# Reading a nanobody's interface with an AraC family regulator

The target, an AraC family transcriptional regulator from Lachnospiraceae (possibly a single domain of it): MNLDYLSHIFSTKTGASLSSYIMDERMAAAKRLLATTSFSPQQICDQIGIANVSYFYRQFKKSSGVTPQQYREKHFHG

The starting binder, a nanobody of 118 residues: QVQLQESGGGLVQAGGSLRLSCAASGTIAILHIDGWYRQAPGKEREFVATIIGGGGTIYADSVKGRFTISRDNAKNTVYLQMNSLKPEDTAVYYCAVLLLNVRRSSYWGQGTQVTVSS

Structure prediction before any mutation:
């Protein structure tokens, strides 16, 4: 499966970036993991496909307005 | 390790419909991209449709409006509903999965034949 090709047709069809769409899905998955598991940041990154934990923290704060730890403190139920 | 098995192919008259299924077994990452590709005799394999986590869909121009991709997450199965079939749709149809984990592993099925007679 060729991500470069899919990115091209996604952009043409939707007017949006495939990489941005996937990042949004990664952040949604991270929120679910923070709320339902005790996974470390490294474990979350492995599950959602982000290799760099510092980059994950930056993207998560950009997406949600809070750190992963702050998010878990408010939402953990599990 | 993911194994993919396509089913639902066959012979159909032009204007007819078929529904392809692709059942996945093994460990699936929580984020993944599912797709359908096809290869006619003497031609290169071509993209047909993709469904992305969250339900975003993309179609090749040649099938838009006629084909619909969907996914049943509980069954780990992706479908391709093919309506208004044309002889040009005759091909072996392959499903594919890309895992969006750190490893980015990619898997393919063995294919199912679709033949559309005029």

The site is mostly helical. It offers hydrophobic target residues such as L6, I9, F10, Y21 and I22, alongside the charged K13, E25 and R26, with M1 and G49 in loops. The binder's CDR1 lies against target M1, L6 and the region around E25, CDR2 covers I9, F10 and Y21, and CDR3 reaches M1, L3, I22 and G49.

All structures, and the effect of every mutation, are inferred from computer predictions rather than measured. Numbering runs sequentially along each chain, not by an antibody scheme. Each trial mutates the best binder so far, called the baseline.

## The target's N-terminus and the binder's CDR3

Q: Suppose someone swaps in I33P and L98G. Would that be an upgrade for binding?

A: No, a large predicted downgrade. Binder I33 in CDR1 rests on target M1 and L6, and binder L98 in CDR3 on target M1 and L3. Neither replacement keeps a steady contact, and the nanobody shifts, pulling its L31 away from target E25, R26 and I48. Lost hydrophobic packing is a likely cause, though proline and glycine can also reshape loops.

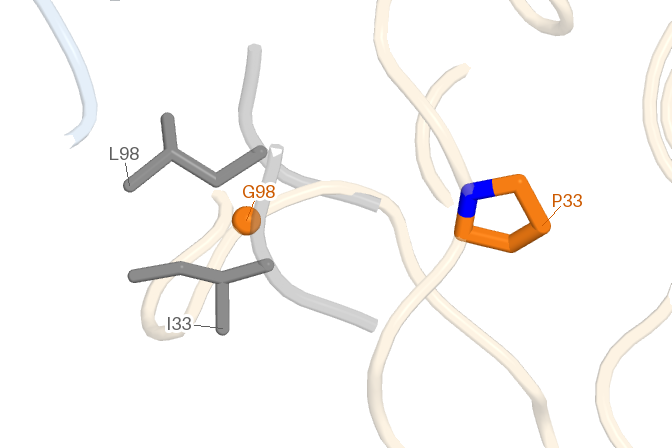
I33P and L98G, with the old binder laid onto the new pose; close-ups show old side chains in gray, new ones in orange and target residues in blue, though none is near enough here. Here and below, any dashes link polar atoms that lie close in one sampled model; a bond that most other predictions lack is treated as absent in the text.

Q: Is G35K a gain, a loss or neutral for binding?

A: A predicted loss. This CDR1 position only grazes target M1, whether as glycine or lysine. Binder I33 and L98 lose their contact with that methionine, while binder Y37 picks it up. The long, charged side chain may disturb the surrounding packing without finding a partner of its own.

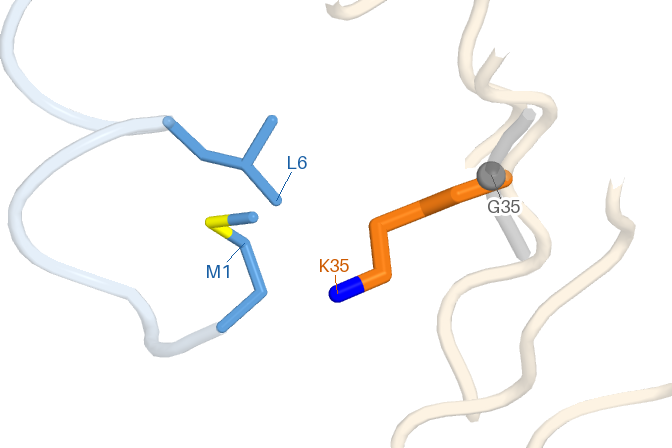
G35K beside target M1 and L6.

Q: Following V102I and R104S, how does the binder compare with the baseline?

A: It is predicted to bind far worse. In the baseline's CDR3, V102 touches target G49, and R104 sits near target R26, another positive charge. Removing that repulsion sounds helpful, yet the variant cannot be placed reliably on the target, so there are no new contacts to explain the result.

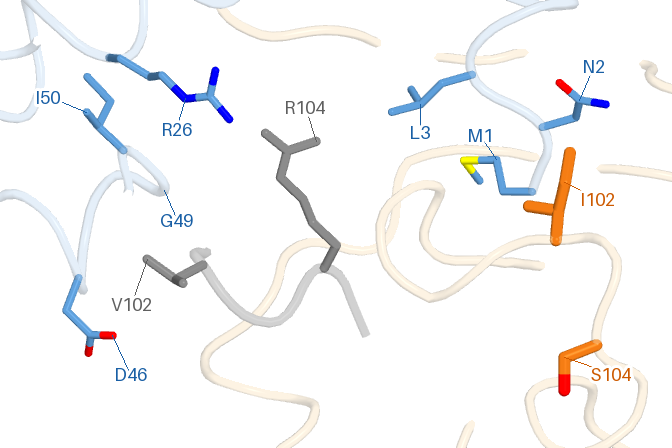
V102I and R104S laid onto the earlier pose, with target residues including R26, D46 and G49.

## CDR2 and the target's helices

Q: Would swapping in T50Y and I52N be an upgrade?

A: No, a steep downgrade in predicted binding. Binder T50 has no steady partner, while I52 nestles against the rings of target F10 and Y21. The variant finds no dependable docking position. A polar asparagine may suit those rings poorly, and tyrosine may crowd the interface, but the two effects cannot be separated.

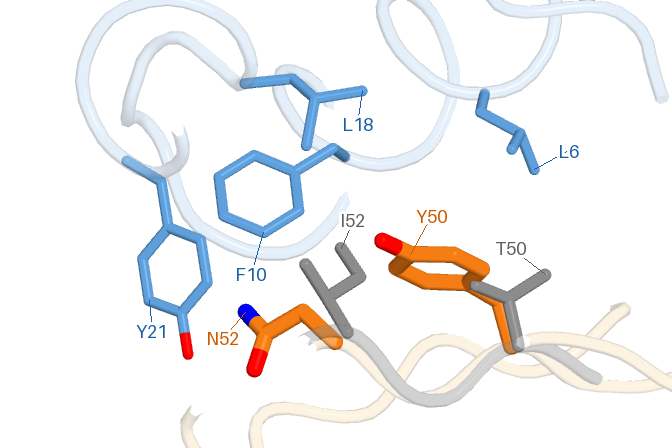
T50Y and I52N laid onto the earlier pose, near target L6, F10, L18 and Y21.

Q: How would you label T50I with I58G: gain, loss or neutral?

A: A loss in modelled binding. Glycine gives up the packing of binder I58 against target I9 and F10, while the new I50 merely brushes target L6 and F10. The backbone hydrogen bond from binder G54 to target E25 also goes. The added hydrophobic side chain apparently does not make up for the one removed.

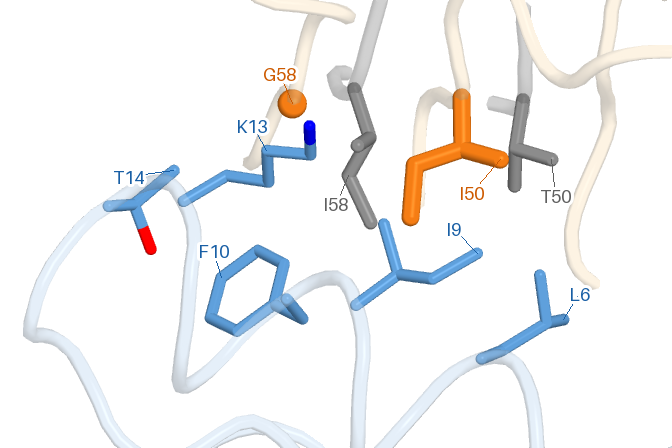
T50I and I58G with target L6, I9, F10, K13 and T14.

Q: After G54F, how does binding compare with the baseline?

A: It is predicted to be better, and G54F is carried forward. Position 54 keeps its backbone hydrogen bond to target E25, and the new ring lies against target E25, A28, A29 and R32. Small alanines and the carbon stems of charged residues can make a good seat for a ring, which plausibly explains the gain. Other contacts adjust too, with binder I52 now reaching target L18.

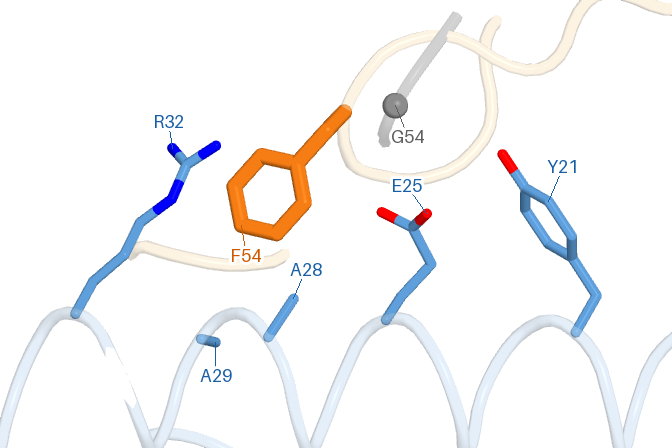
G54F with target Y21, E25, A28, A29 and R32.

Q: Suppose F54Y and S106R go in together. Is that an upgrade?

A: No, a predicted downgrade. Tyrosine loses the phenylalanine's packing and backbone hydrogen bond, keeping only a glancing contact with target E25. In CDR3, R106 skims target M1 and N2, adding little to what serine did. The tyrosine hydroxyl may be hard to accommodate, although the arginine could share the blame.

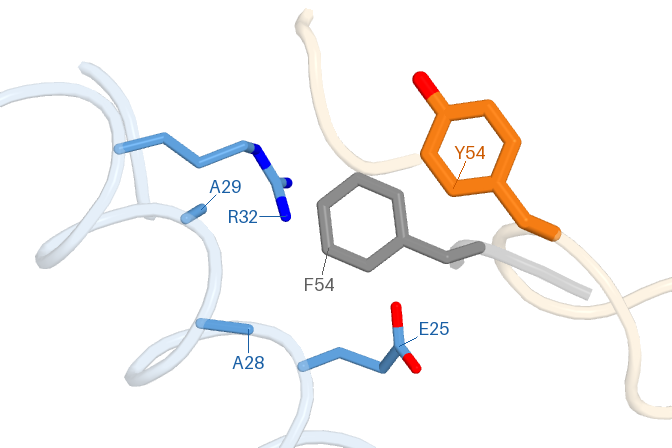
F54Y with target E25, A28, A29 and R32.

## Around the target's R26, R32 and G49

Q: Does R104T count as a gain, a loss or neutral?

A: Neutral in the prediction, so the baseline keeps R104. That arginine lies near target R26 but also hydrogen bonds to the backbone of target G49. Threonine makes no lasting contact. Losing a repulsion and a hydrogen bond together may roughly cancel out.

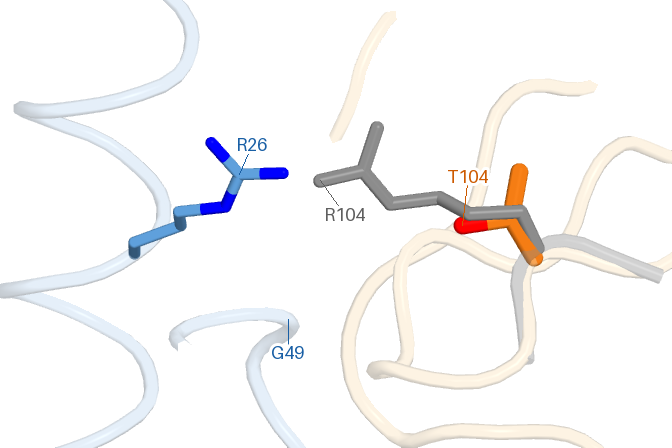
R104T near target R26 and G49.

Q: With F54K in place, how does the binder compare with the baseline?

A: It is expected to bind worse. Lysine retains the backbone hydrogen bond and packing with target E25, but leaves target A28 and A29 and brings a positive charge close to target R32. Although a nearby glutamate makes lysine look attractive, this patch seems to prefer phenylalanine's uncharged ring.

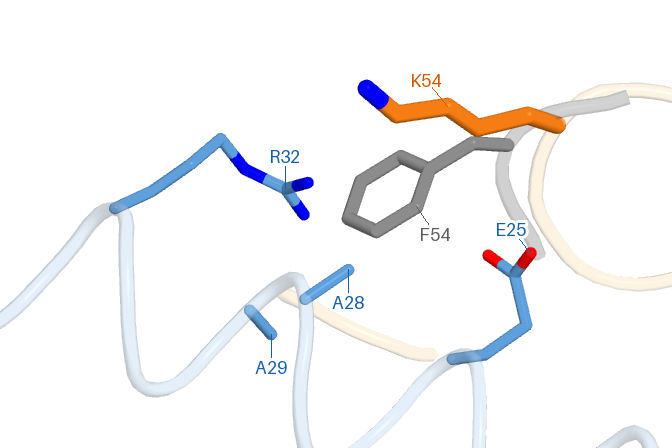
F54K beside target E25, A28, A29 and R32.

Q: Would D34I together with V102G upgrade binding?

A: No, the computed downgrade is large. Binder position 34 only brushes target M1 before and after. Binder V102, however, packs against target D46 and G49 and shares a backbone hydrogen bond with D46, and glycine keeps none of this. Binder F54 also slips off target A28 and A29. A more flexible CDR3 could be responsible, though D34I may contribute.

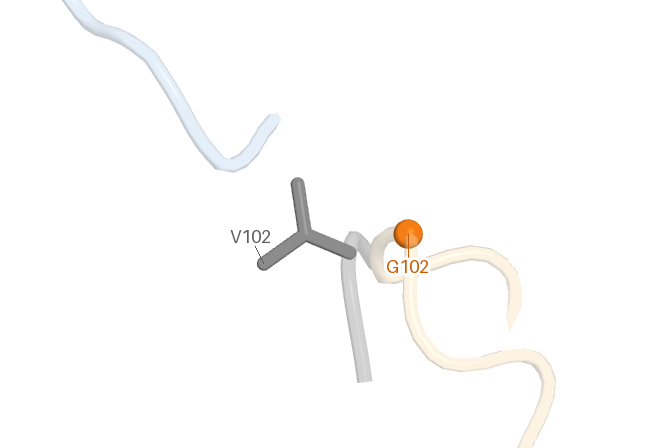
V102G, with the old binder laid onto the new pose and no target residue close enough to draw.

## From the target's M1 to Y21

Q: Which label fits I33D: gain, loss or neutral?

A: A large predicted loss. Binder I33 leans on target M1, whereas aspartate finds no stable partner, and binder R104 loses its hydrogen bond to target G49. A charged group is costly to bury beside a methionine, so this single mutation suggests that isoleucine's nonpolar character matters here.

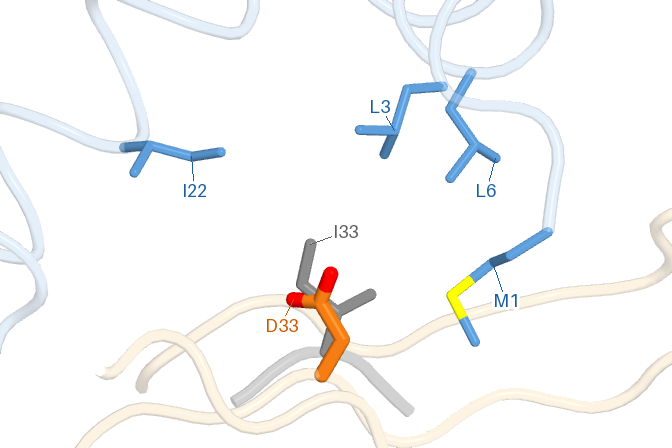
I33D with target M1, L3, L6 and I22.

Q: Following G56R and Y59D, where does binding stand against the baseline?

A: It is predicted to be better, and both mutations join G54F in the baseline. These CDR2 positions keep their backbone hydrogen bonds, 56 to target Y21 and 59 to target K13. Arginine now also lies against Y21, and binder I33 regains target L6. Arginine pairs well with aromatic rings, and aspartate may complement the lysine's charge, but neither mutation can be credited alone.

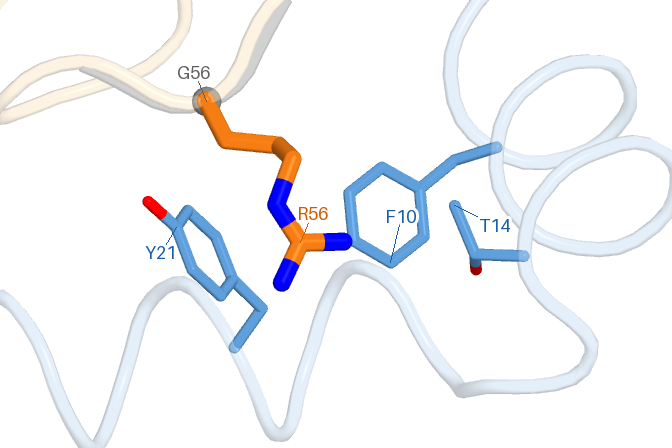
G56R with target F10, T14 and Y21.

Q: Suppose someone introduces G53R. Would that be an upgrade?

A: No, a large downgrade in modelled binding. Binder G53 has only a faint contact with target E25. Arginine gains a backbone hydrogen bond to target Y21 but puts its charge near target R32. Meanwhile binder F54 loses its hydrogen bond to target E25, and binder I52 leaves target L18. Repulsion and crowding probably outweigh the new contacts.

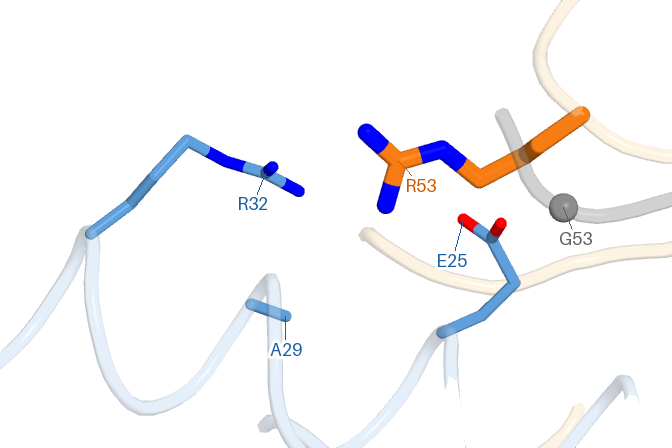
G53R near target E25, A29 and R32.

Q: Is I52V with L98P a gain, a loss or neutral?

A: A heavy predicted loss. In the baseline, I52 meets target F10, L18 and Y21, and L98 meets target M1 and L3. The variant's placement is too uncertain to read contacts from. Valine may be too short, or proline may distort CDR3, or both.

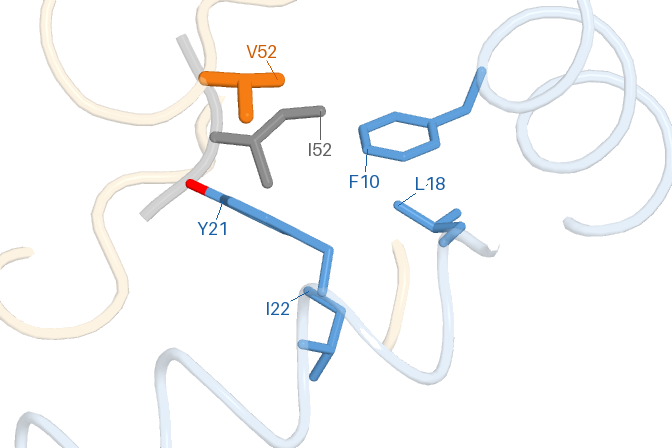
I52V laid onto the earlier pose, with target F10, L18, Y21 and I22.

## The binder's loops around target I22 and E25

Q: After L100Y and N101Y, how does the binder compare with the baseline?

A: Its predicted binding is far worse. Binder Y100 still touches target I22 but lacks the leucine's backbone hydrogen bond with target G49. Binder position 101 trades packing on target Q47 for a passing touch of G49, and binder I30 and F54 lose contacts too. Adjacent bulky rings may keep CDR3 from settling against the target's loop.

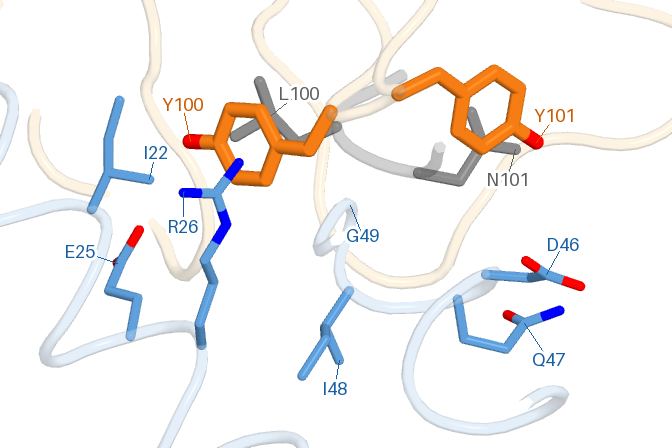
L100Y and N101Y with target residues including I22, Q47 and G49.

Q: Would swapping in I52L and I58L be an upgrade?

A: Yes, a predicted upgrade, and both are carried forward. Their partners stay the same: target F10, L18 and Y21 for position 52, and target F10 and K13 for 58. Among the changes elsewhere, binder G53 gains a backbone hydrogen bond to target Y21 and binder L31 regains target I48, while binder F54 loses its bond to target E25. Leucine's different branching may fit more comfortably, but the contacts do not clearly explain the gain.

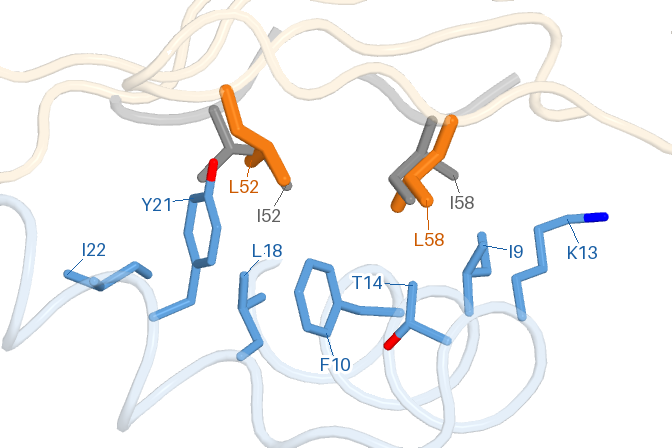
I52L and I58L with target residues including F10, K13, L18 and Y21.

Q: How should I30T with I33Y be labelled: gain, loss or neutral?

A: A large loss in computed binding. Threonine weakens the contact of binder position 30 with target Q47. Binder Y33 abandons target M1 and L6 for I22 and E25, hydrogen bonding to the glutamate, while binder L31 loses target A29 and I48. The new polar contact seems a poor exchange for the hydrophobic packing given up.

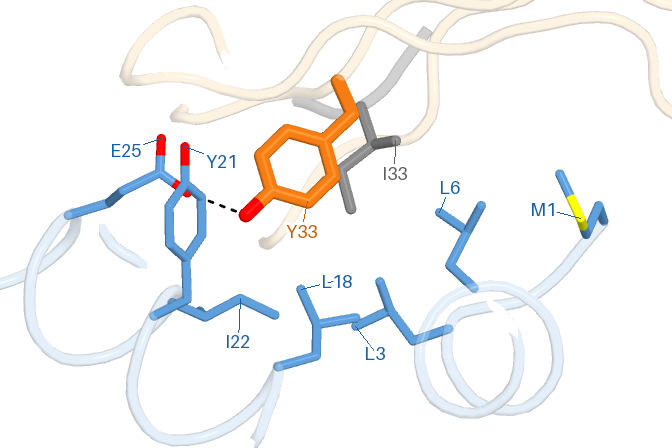
I33Y with target residues including M1, L6, I22 and E25.

Q: Following L31Y, how does binding compare with the baseline?

A: It is predicted to be far worse. Binder L31 sits among target E25, R26, A29 and I48. Tyrosine keeps E25 and R26, adds I22 and a hydrogen bond to E25, but lets go of A29 and I48. Binder G53 and F54 also lose their contacts with target Y21, suggesting that the larger ring unsettles CDR2 as well.

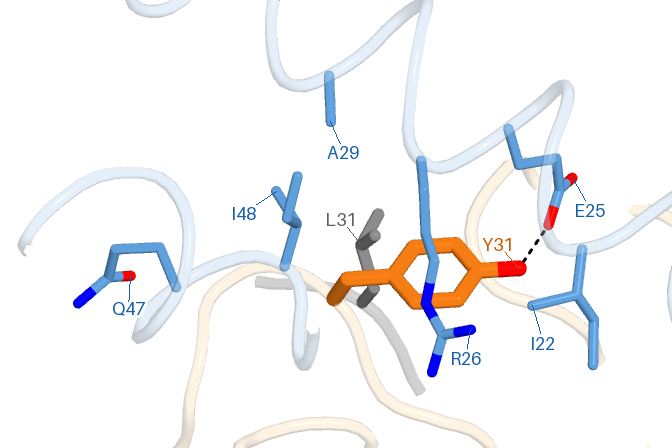
L31Y among target I22, E25, R26, A29, Q47 and I48.

Q: Suppose someone swaps in F54W. Is that an upgrade?

A: No, a predicted downgrade. In this baseline, F54 covers target Y21, D24, E25 and A28. Tryptophan instead covers Y21, I22 and E25 and hydrogen bonds to Y21, while binder G53 loses its own bond to that tyrosine. The larger ring apparently cannot use the same seat.

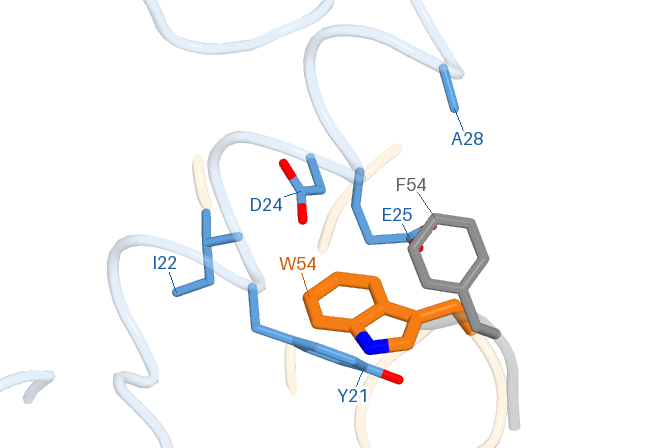
F54W with target Y21, I22, D24, E25 and A28.

## The whole interface

The best design overall carries I52L, G54F, G56R, I58L and Y59D, all in CDR2. It is predicted to bind far better than the starting nanobody, and its interface is modelled with confidence.

Its sequence: QVQLQESGGGLVQAGGSLRLSCAASGTIAILHIDGWYRQAPGKEREFVATILGFGRTLDADSVKGRFTISRDNAKNTVYLQMNSLKPEDTAVYYCAVLLLNVRRSSYWGQGTQVTVSS

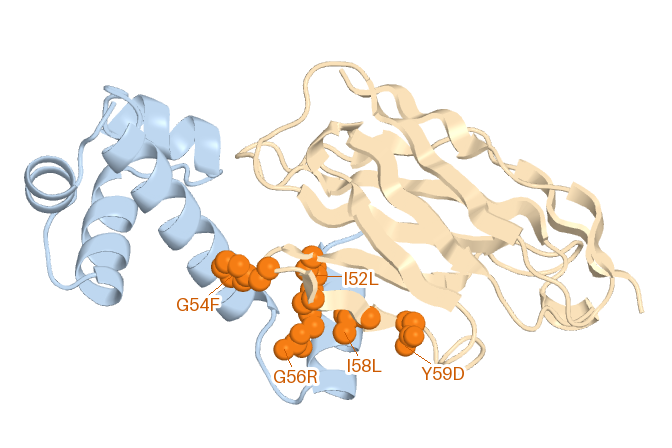
The final complex, with the target in pale blue, the binder in pale orange and the side chains that differ from the start as orange spheres.

The predictions favor a CDR2 that fits closely over the target's helices. Binder L52 and L58 share target F10, R56 lies on target Y21, and target K13 is held by the backbone of binder D59 and a salt bridge from framework D61. At binder position 54, phenylalanine does better than glycine, lysine or tryptophan, and its neighbor 53 does better as glycine than as arginine. The changes at 52 and 58, and at 56 and 59, are supported only as pairs.

Elsewhere, the predictions favor keeping the binder's medium-sized aliphatic side chains: L31 against target A29 and I48, I33 and L98 at the target's N-terminus, L100 on target I22, and V102 by the target's G49 loop. Binder R104 appears more tolerant, at least of threonine.

They argue against putting charge at binder positions 33 and 35, adding positive residues near target R32, and replacing packing side chains with glycine or proline. Every variant that introduces a tyrosine also fares worse, even when it makes a new hydrogen bond. On this target, predicted binding seems to depend more on nonpolar side chains of a fitting size than on extra hydrogen bonds.